Biochemist: The target is a DUF1905 domain-containing protein from Nocardioides: MESAAAGGEPDGGGTWEFEAEPWPYETGSWVFVTLPEDVDEEVRLLSGPRRGFGSVRVEVSCGSSTWSTSVFPSADGFVLPLKAAVRRAELLEVGSPARFTLRLL

The starting binder is a nanobody, numbered sequentially along its chain: EVQLLESGGGLVQPGGSLRLSCAASGRTSGIYLMAWFRQAPGKERELVSEINIFGVPHYADSVKGRFTISRDNSKNTLYLQMNSLKPEDTAVYYCNALSETDIGDVAYWGQGTLVTVSS

In silico complex, binder last:
Amino acid sequence: MESAAAGGEPDGGGTWEFEAEPWPYETGSWVFVTLPEDVDEEVRLLSGPRRGFGSVRVEVSCGSSTWSTSVFPSADGFVLPLKAAVRRAELLEVGSPARFTLRLL
Amino acid sequence: EVQLLESGGGLVQPGGSLRLSCAASGRTSGIYLMAWFRQAPGKERELVSEINIFGVPHYADSVKGRFTISRDNSKNTLYLQMNSLKPEDTAVYYCNALSETDIGDVAYWGQGTLVTVSS
Repeated sequence: MESAAAGGEPDGGGTWEFEAEPWPYETGSWVFVTLPEDVDEEVRLLSGPRRGFGSVRVEVSCGSSTWSTSVFPSADGFVLPLKAAVRRAELLEVGSPARFTLRLL
Repeated sequence: EVQLLESGGGLVQPGGSLRLSCAASGRTSGIYLMAWFRQAPGKERELVSEINIFGVPHYADSVKGRFTISRDNSKNTLYLQMNSLKPEDTAVYYCNALSETDIGDVAYWGQGTLVTVSS
């Protein structure tokens, strides 16, 4: 994407909003959401050339919480870990869709 | 709060093998990515291999097919099996872990273990 008309970009990375349903891993020790296919594809494109299965650093917002983490490659695309503190604060539950904003760092 | 201790480095001839270990201790339940980095004299530290909590590995092109990363979750130990070693593999190898904590993500580093491949 070229920004010739805009006179400079206000941010250096992509931002996405999506809904996703938390799912548990390893008896609930971890809880993730899977990025929707369209978001996953754009994250791969905009994060630049990465060698192999590299993680991508992101800032995430949900409700009143904002935090930094990495999305990890998996067989089904990038997955986003949900921290225990965030799950408690935002009442995120397995099986209940929630809305996330994700920004490349 | 997480300590990483590498072992298994040493002197080996070209074509030889070594196995590196990295024992993680402390508050390890939040570790979601572990990796091996290396730094040769006069060079920047570079990623060698990483493995996530799903057991999915990634390798630098220079080591692919020769090195195998693995993780034993019951022992909180990361391994790097290094086969067909070459002089250019000579470096200090560092264990790295990325952990999710209540206050944010934290990276931990070991002190390193020296691997010397010399003919």

Structural biologist: Every structure and change in binding here is a computed prediction, not an observation.

Biochemist: The binder's Tyr32, in CDR1, rests against target Trp30 and Phe72. How would you characterise the impact of Tyr32Met on the bound state?

Structural biologist: It is predicted to be essentially unaltered, so the starting design remains the incumbent. Methionine reaches the same two rings, which suggests that a flexible hydrophobic chain can substitute here. The binder's CDR3 gains hydrogen bonds to target Thr69 and Lys83 but loses a salt bridge to that lysine.

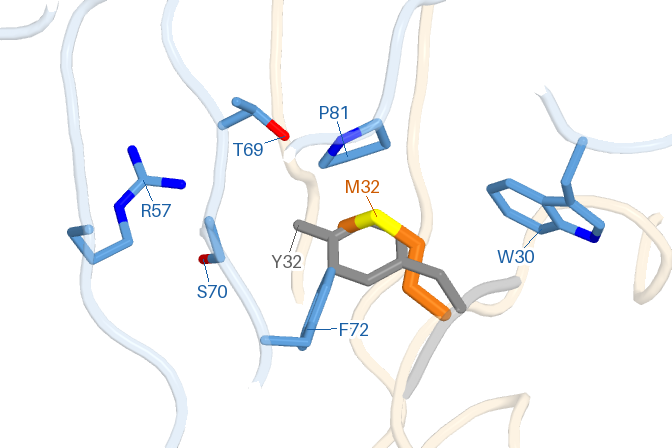
Tyr32Met near target Trp30 and Phe72, with the old side chain in gray, the new one in orange and target residues in blue. These views use one predicted model apiece and draw its polar contacts as dashes; the text follows the consensus of the predictions, so the two can differ.

Biochemist: The binder's Gly30 grazes target Trp30, while its Phe54, in CDR2, sits among target Trp23, Tyr25, Phe32, Ser74 and Val79. Does Gly30Ser/Phe54Trp weaken binding?

Structural biologist: Yes, greatly, according to the prediction, and no reliable bound arrangement emerges. Tryptophan may be too large for that aromatic pocket, though the serine could also contribute.

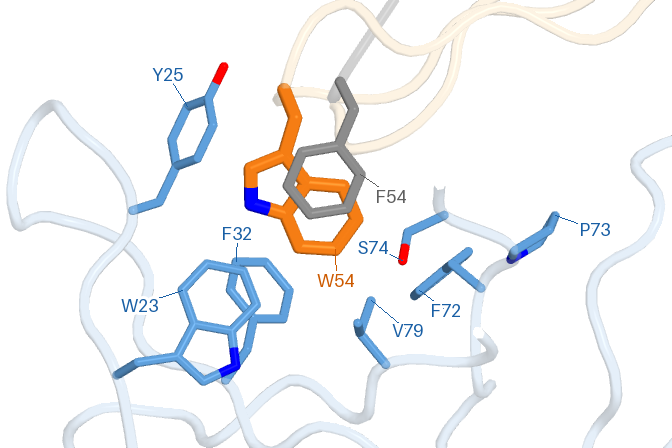
Phe54Trp with target Trp23, Tyr25, Phe32 and Val79.

Biochemist: The binder's Ile53 lies against target Tyr25, Trp30 and Phe32, and its Asp102 just reaches target Ala85 and Arg88. Is Ile53Trp/Asp102Tyr favourable or unfavourable for binding?

Structural biologist: Very unfavourable in the model, which cannot place this mutant with confidence. Both side chains grow, so crowding at either site is plausible.

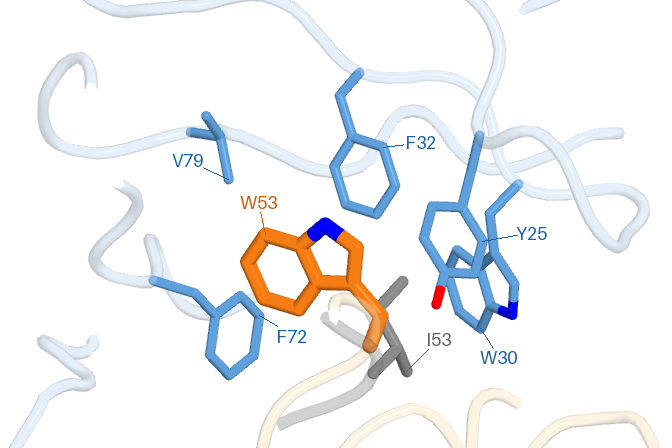
Ile53Trp with target Tyr25, Trp30 and Phe32.

Biochemist: The binder's Tyr32 and Ile53 both touch target Trp30 and its aromatic neighbours. Could you tell me whether Tyr32Phe/Ile53Val makes a weaker binder?

Structural biologist: Yes, a weaker one is predicted, with an uncertain pose. Only a hydroxyl and a methyl group are removed, so the fit may be exacting, but I cannot say which loss matters.

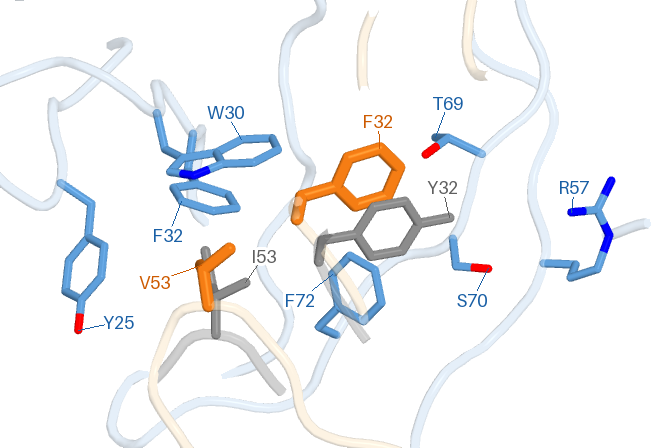
Tyr32Phe/Ile53Val with target Tyr25, Trp30, Phe32 and Phe72.

Biochemist: Ile53Lys/His58Glu changes that same binder isoleucine, along with a CDR2 histidine that leans on target Phe53. Is it expected to increase affinity?

Structural biologist: No, a large decrease is expected, and the model settles on no convincing complex. Both mutations put charges against aromatic surfaces, where shedding water probably costs more than it returns.

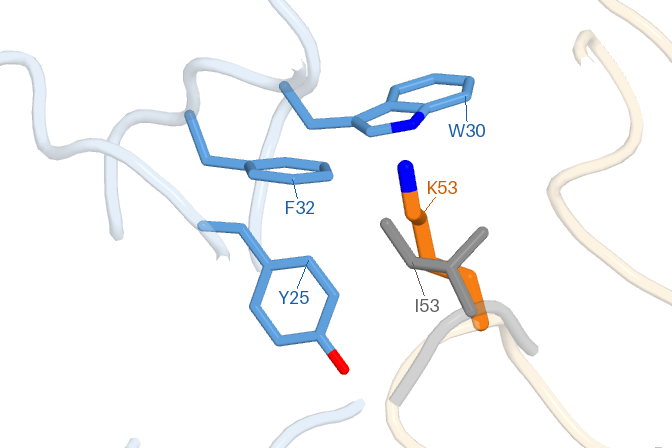
Ile53Lys with target Tyr25, Trp30 and Phe32.

Biochemist: In the binder's CDR3, Ile103 has no consistent target contact and Gly104 only brushes target Lys83. What does Ile103Phe/Gly104Glu do to the bound state?

Structural biologist: It is predicted to stabilise it, and this mutant becomes the incumbent. The new Phe103 skims target Trp67 and Lys83, and Glu104 skims target Ser68 and Lys83. An acid near that lysine might help, but such light contacts do not really explain the gain.

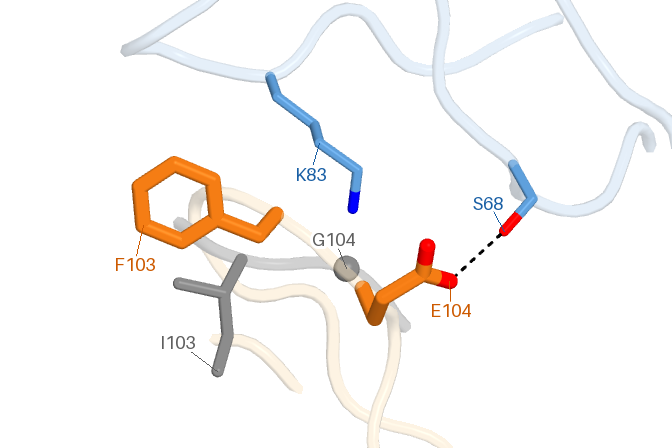
Ile103Phe/Gly104Glu with target Ser68 and Lys83.

Biochemist: The binder's Phe54 now touches target Phe72 as well as its earlier pocket, and its Asp102 rests on target Ala85. Does Phe54Asn/Asp102Tyr weaken binding?

Structural biologist: Yes, sharply in the prediction, leaving no trustworthy pose. A small polar amide seems a poor match for a hydrophobic pocket, although Asp102Tyr again comes paired with another mutation and may share the blame.

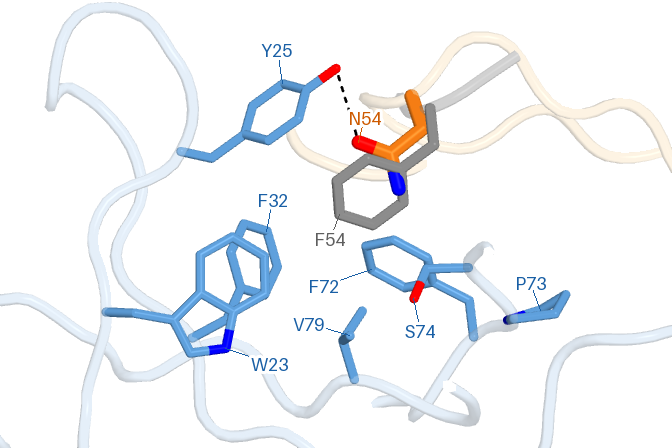
Phe54Asn with target Trp23, Tyr25, Phe32 and Phe72.

Biochemist: The binder's Pro57, in CDR2, makes no lasting contact with the target. Would you call Pro57Thr favourable or unfavourable?

Structural biologist: Neither; it looks neutral in the model, and the incumbent stays. Threonine finds no steady partner either, and the loop apparently manages without proline's rigidity.

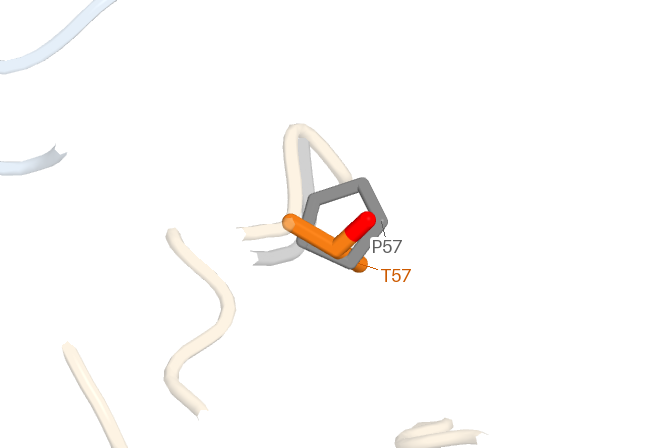
Pro57Thr, with no target residue near enough to be drawn.

Biochemist: The binder's Asn52 lies on target Phe72 and hydrogen-bonds to the backbone of target Pro73, while its Phe54 occupies the aromatic pocket. I wonder whether Asn52Arg/Phe54Arg makes a weaker binder.

Structural biologist: Yes, much weaker by prediction, with no dependable placement on the target. Two long, positively charged side chains are probably hard to accommodate on this largely nonpolar patch.

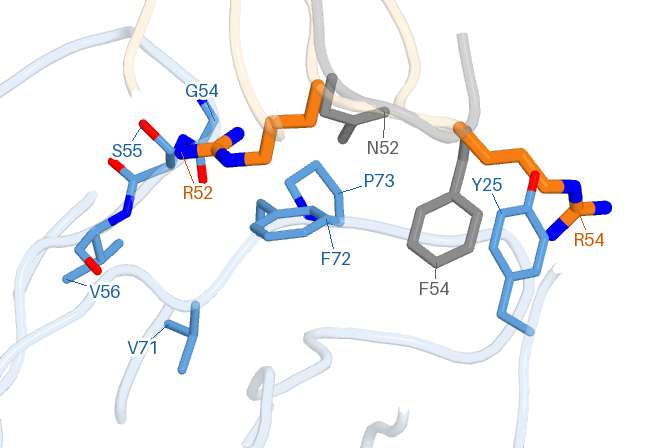
Asn52Arg/Phe54Arg, overlaid on the earlier design's pose, with target Tyr25, Phe72 and Pro73.

Biochemist: The binder's Leu33, in CDR1, makes only glancing contact with target Ser55. Should Leu33Lys increase affinity?

Structural biologist: No, a decrease is expected, even though the lysine hydrogen-bonds to that serine. The contacts alone do not account for this; perhaps one hydrogen bond cannot repay the partial burial of a charge.

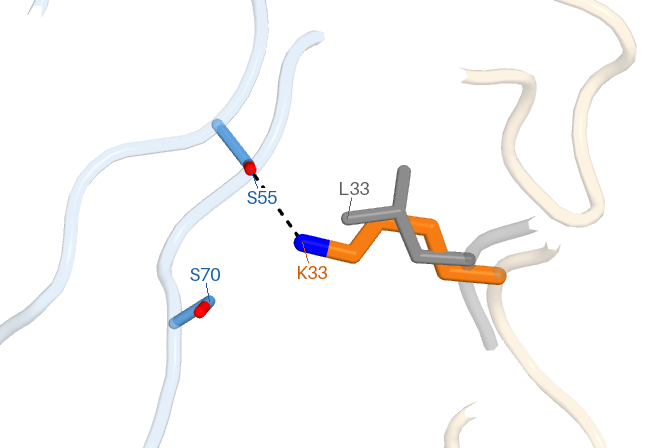
Leu33Lys with target Ser55 and Ser70.

Biochemist: Back to the binder's Phe54, surrounded by target Trp23, Tyr25, Phe32, Phe72, Ser74 and Val79. How does Phe54Ala affect the bound state?

Structural biologist: It is predicted to destabilise it severely, and the pose becomes uncertain. This mutation stands alone, so the loss belongs to position 54. A methyl group presumably leaves too much of the pocket empty.

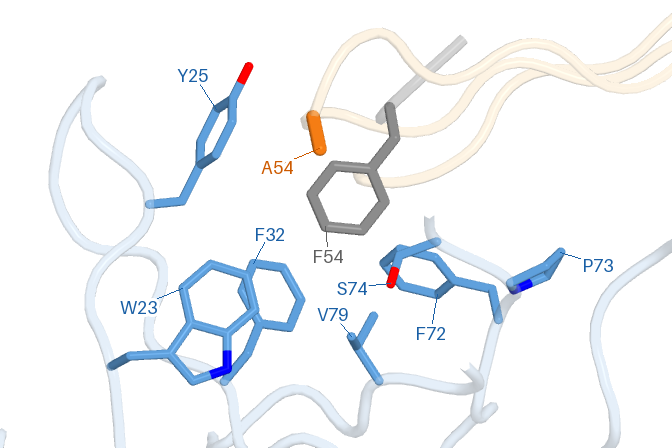
Phe54Ala with target Trp23, Tyr25, Phe32, Phe72 and Val79.

Biochemist: The binder's His58 sits against target Phe53, Gly54 and Pro73. Does His58Ser weaken binding?

Structural biologist: No, it strengthens predicted binding, and this mutant is the new incumbent. Serine still touches target Phe53 and hydrogen-bonds to the backbone of target Gly54, while the binder's Glu100 gains a salt bridge to target Lys83. The smaller side chain may let this target loop settle more comfortably.

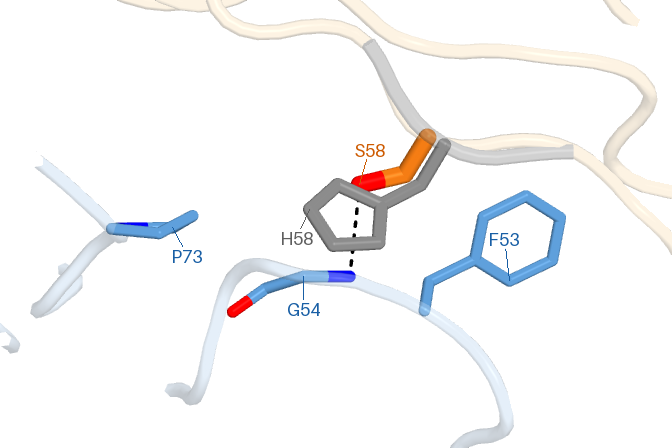
His58Ser with target Phe53, Gly54 and Pro73.

Biochemist: In this incumbent, Tyr32 packs against target Trp30, Ser70 and Phe72 and hydrogen-bonds to target Arg57 and Ser70. The binder's Asn52 still holds target Phe72 and the Pro73 backbone. Is Tyr32Leu/Asn52Asp favourable or unfavourable?

Structural biologist: Strongly unfavourable, as modelled. Leucine touches target Trp30, Phe72 and Pro81 but makes none of tyrosine's hydrogen bonds. Aspartate loses steady contact, plausibly because it cannot donate a hydrogen bond to a backbone carbonyl as asparagine can. The binder's Glu50 also loses its hydrogen bonds to target Ser55.

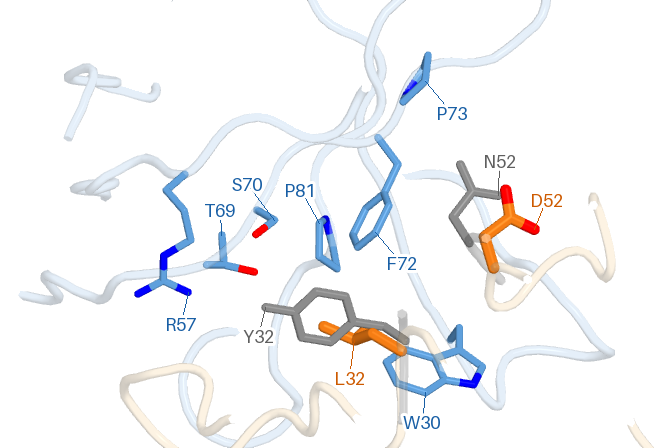
Tyr32Leu/Asn52Asp with target Trp30, Arg57, Ser70, Phe72 and Pro73.

Biochemist: Tyr32Lys/Leu33Phe replaces the same binder tyrosine and the leucine that grazes target Ser55. Might you tell me whether that gives a weaker binder?

Structural biologist: Yes, a far weaker one in the prediction. Lysine keeps only the contact with target Trp30. Phenylalanine presses against target Ser55 and Phe72, and the binder's Glu50 again lets go of Ser55. The added packing seems unable to replace the lost polar network.

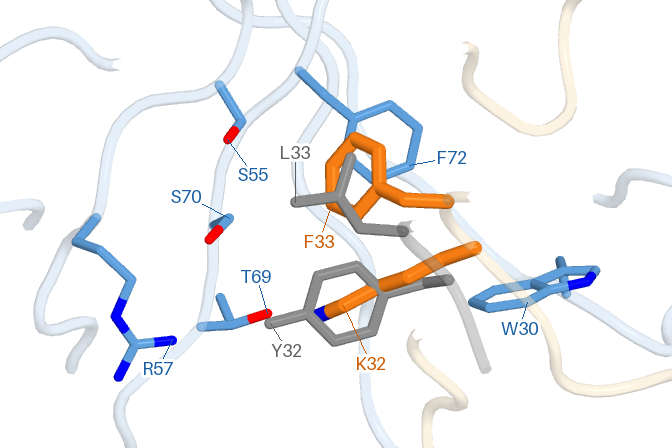
Tyr32Lys/Leu33Phe with target Trp30, Ser55, Arg57, Ser70 and Phe72.

Biochemist: Take the binder's Asn52 alone, on target Phe72 and bonded to the Pro73 backbone. Is Asn52Tyr expected to raise affinity?

Structural biologist: No, a steep drop is expected. Tyrosine packs against target Ser55, Phe72 and Pro73 and hydrogen-bonds to the Ser55 backbone. But the Pro73 hydrogen bond disappears, as do those from binder Glu50 to target Ser55 and from binder Tyr32 to target Arg57. The ring probably gains its contacts by displacing its neighbours.

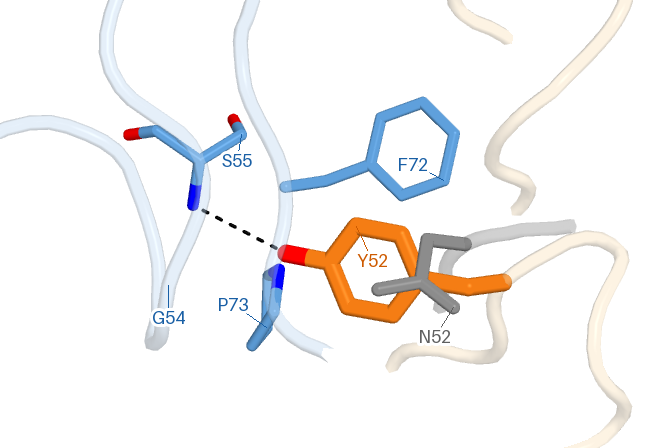
Asn52Tyr with target Ser55, Phe72 and Pro73.

Biochemist: The binder's Phe54 sits in the aromatic pocket, and its Glu100, in CDR3, lies on target Trp30 and forms a salt bridge with target Lys83. How would you describe the effect of Phe54Leu/Glu100Met on the bound state?

Structural biologist: It is greatly stabilised in the prediction, and this mutant takes over as incumbent. Leucine keeps target Tyr25, Phe32, Phe72 and Ser74 but no longer reaches Trp23 or Val79. Methionine gives up the salt bridge and packs against target Trp30, Pro81 and Lys83, while the binder's Phe103 gains a backbone hydrogen bond to that lysine. A nonpolar chain may suit this surface better than an acid, and leucine may still fill enough of its pocket, but neither mutation can be credited alone.

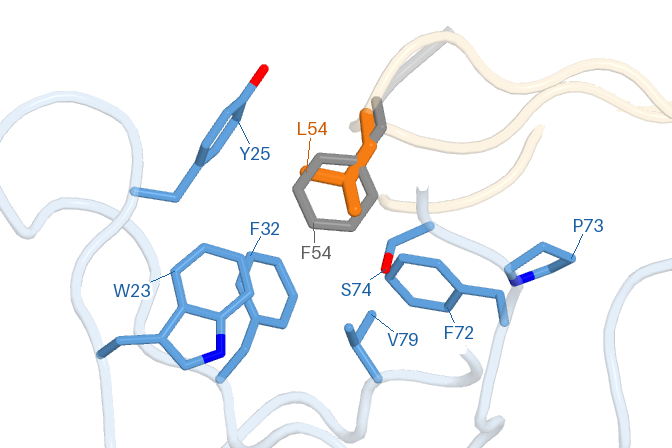
Phe54Leu with target Tyr25, Phe32, Phe72 and Ser74.

Biochemist: The binder's Tyr32 retains its packing and its hydrogen bonds to target Arg57 and Ser70, now including the serine's backbone. Its Ile53 touches target Trp30 and Phe72. Does Tyr32Met/Ile53Leu weaken binding?

Structural biologist: Yes, the model says it does. Methionine contacts target Trp30, Phe32 and Phe72 without those hydrogen bonds. Leucine touches target Tyr25 and Trp30, with a backbone hydrogen bond to Tyr25, but leaves Phe72. Tyr32Met looks neutral in the starting design, where tyrosine only packs, so it may cost more now that the hydroxyl has partners. The leucine could equally be responsible.

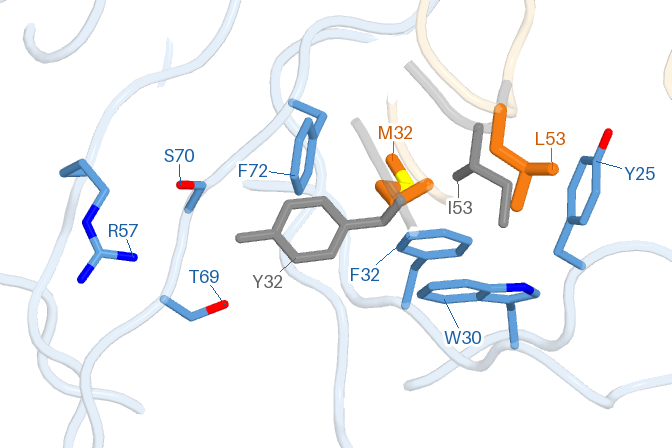
Tyr32Met/Ile53Leu with target Tyr25, Trp30, Phe32, Arg57, Ser70 and Phe72.

Biochemist: The binder's Glu50 lies along target Gly54 and Ser55, hydrogen-bonding to the serine's side chain and backbone. Its Ser58 touches target Phe53. Is Glu50Lys/Ser58Gln favourable or unfavourable?

Structural biologist: Highly unfavourable by prediction, so the incumbent stands. Both new residues touch target Phe53, and glutamine hydrogen-bonds to the backbone there and at Gly54. Yet the Ser55 bonds vanish, and the binder's Tyr32 loses its bonds to target Arg57 and the Ser70 backbone. Lysine cannot accept hydrogen bonds as glutamate does, which may explain part of the loss.

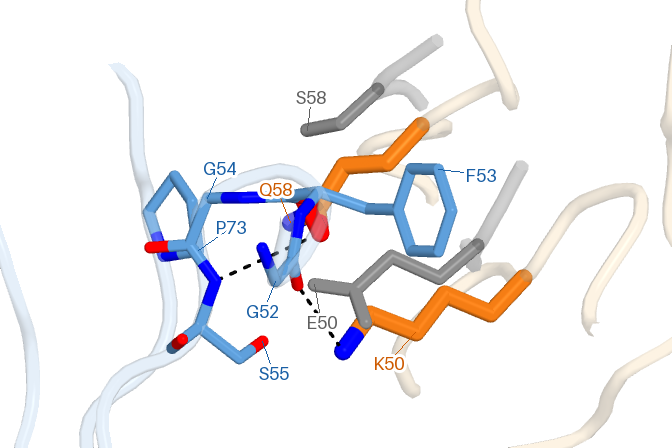
Glu50Lys/Ser58Gln with target Phe53, Gly54 and Ser55.

Biochemist: Which design comes out best overall?

Structural biologist: The one carrying Phe54Leu, His58Ser, Glu100Met, Ile103Phe and Gly104Glu. It is predicted to bind far better than the start, with a confidently modelled interface.

Its sequence is: EVQLLESGGGLVQPGGSLRLSCAASGRTSGIYLMAWFRQAPGKERELVSEINILGVPSYADSVKGRFTISRDNSKNTLYLQMNSLKPEDTAVYYCNALSMTDFEDVAYWGQGTLVTVSS

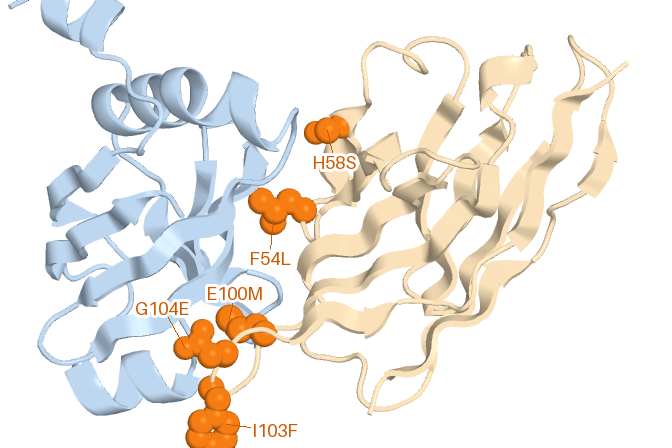
The whole final complex, with the target in pale blue, the binder in pale orange and side chains that differ from the start as orange spheres.

Biochemist: So what does this target want from a binder?

Structural biologist: The predictions favour hydrophobic side chains of the right size over the target's Tyr25, Trp30, Phe32 and Phe72. On the binder, that means isoleucine at 53 and leucine at 54, with methionine at 100 reaching target Trp30 and Pro81. Phenylalanine also serves at 54, but alanine appears too small.

Around that core, they favour keeping a polar network: binder Tyr32 to target Arg57 and Ser70, binder Glu50 to target Ser55, and binder Asn52 to the target's Pro73 backbone. A small serine suits binder position 58, beside target Phe53. In CDR3, Asp105 forms salt bridges with target Arg57 and Lys83, and the backbone at 101 and 103 also holds that lysine. The Phe103 and Glu104 pair helps for reasons that remain unclear.

The predictions argue against lysine at binder position 33 and tyrosine at 52. Charges or tryptophan at 53 and 54 look risky too, though that evidence comes from paired mutations. Above all, they warn against gaining a new contact at the expense of the hydrogen bonds around it.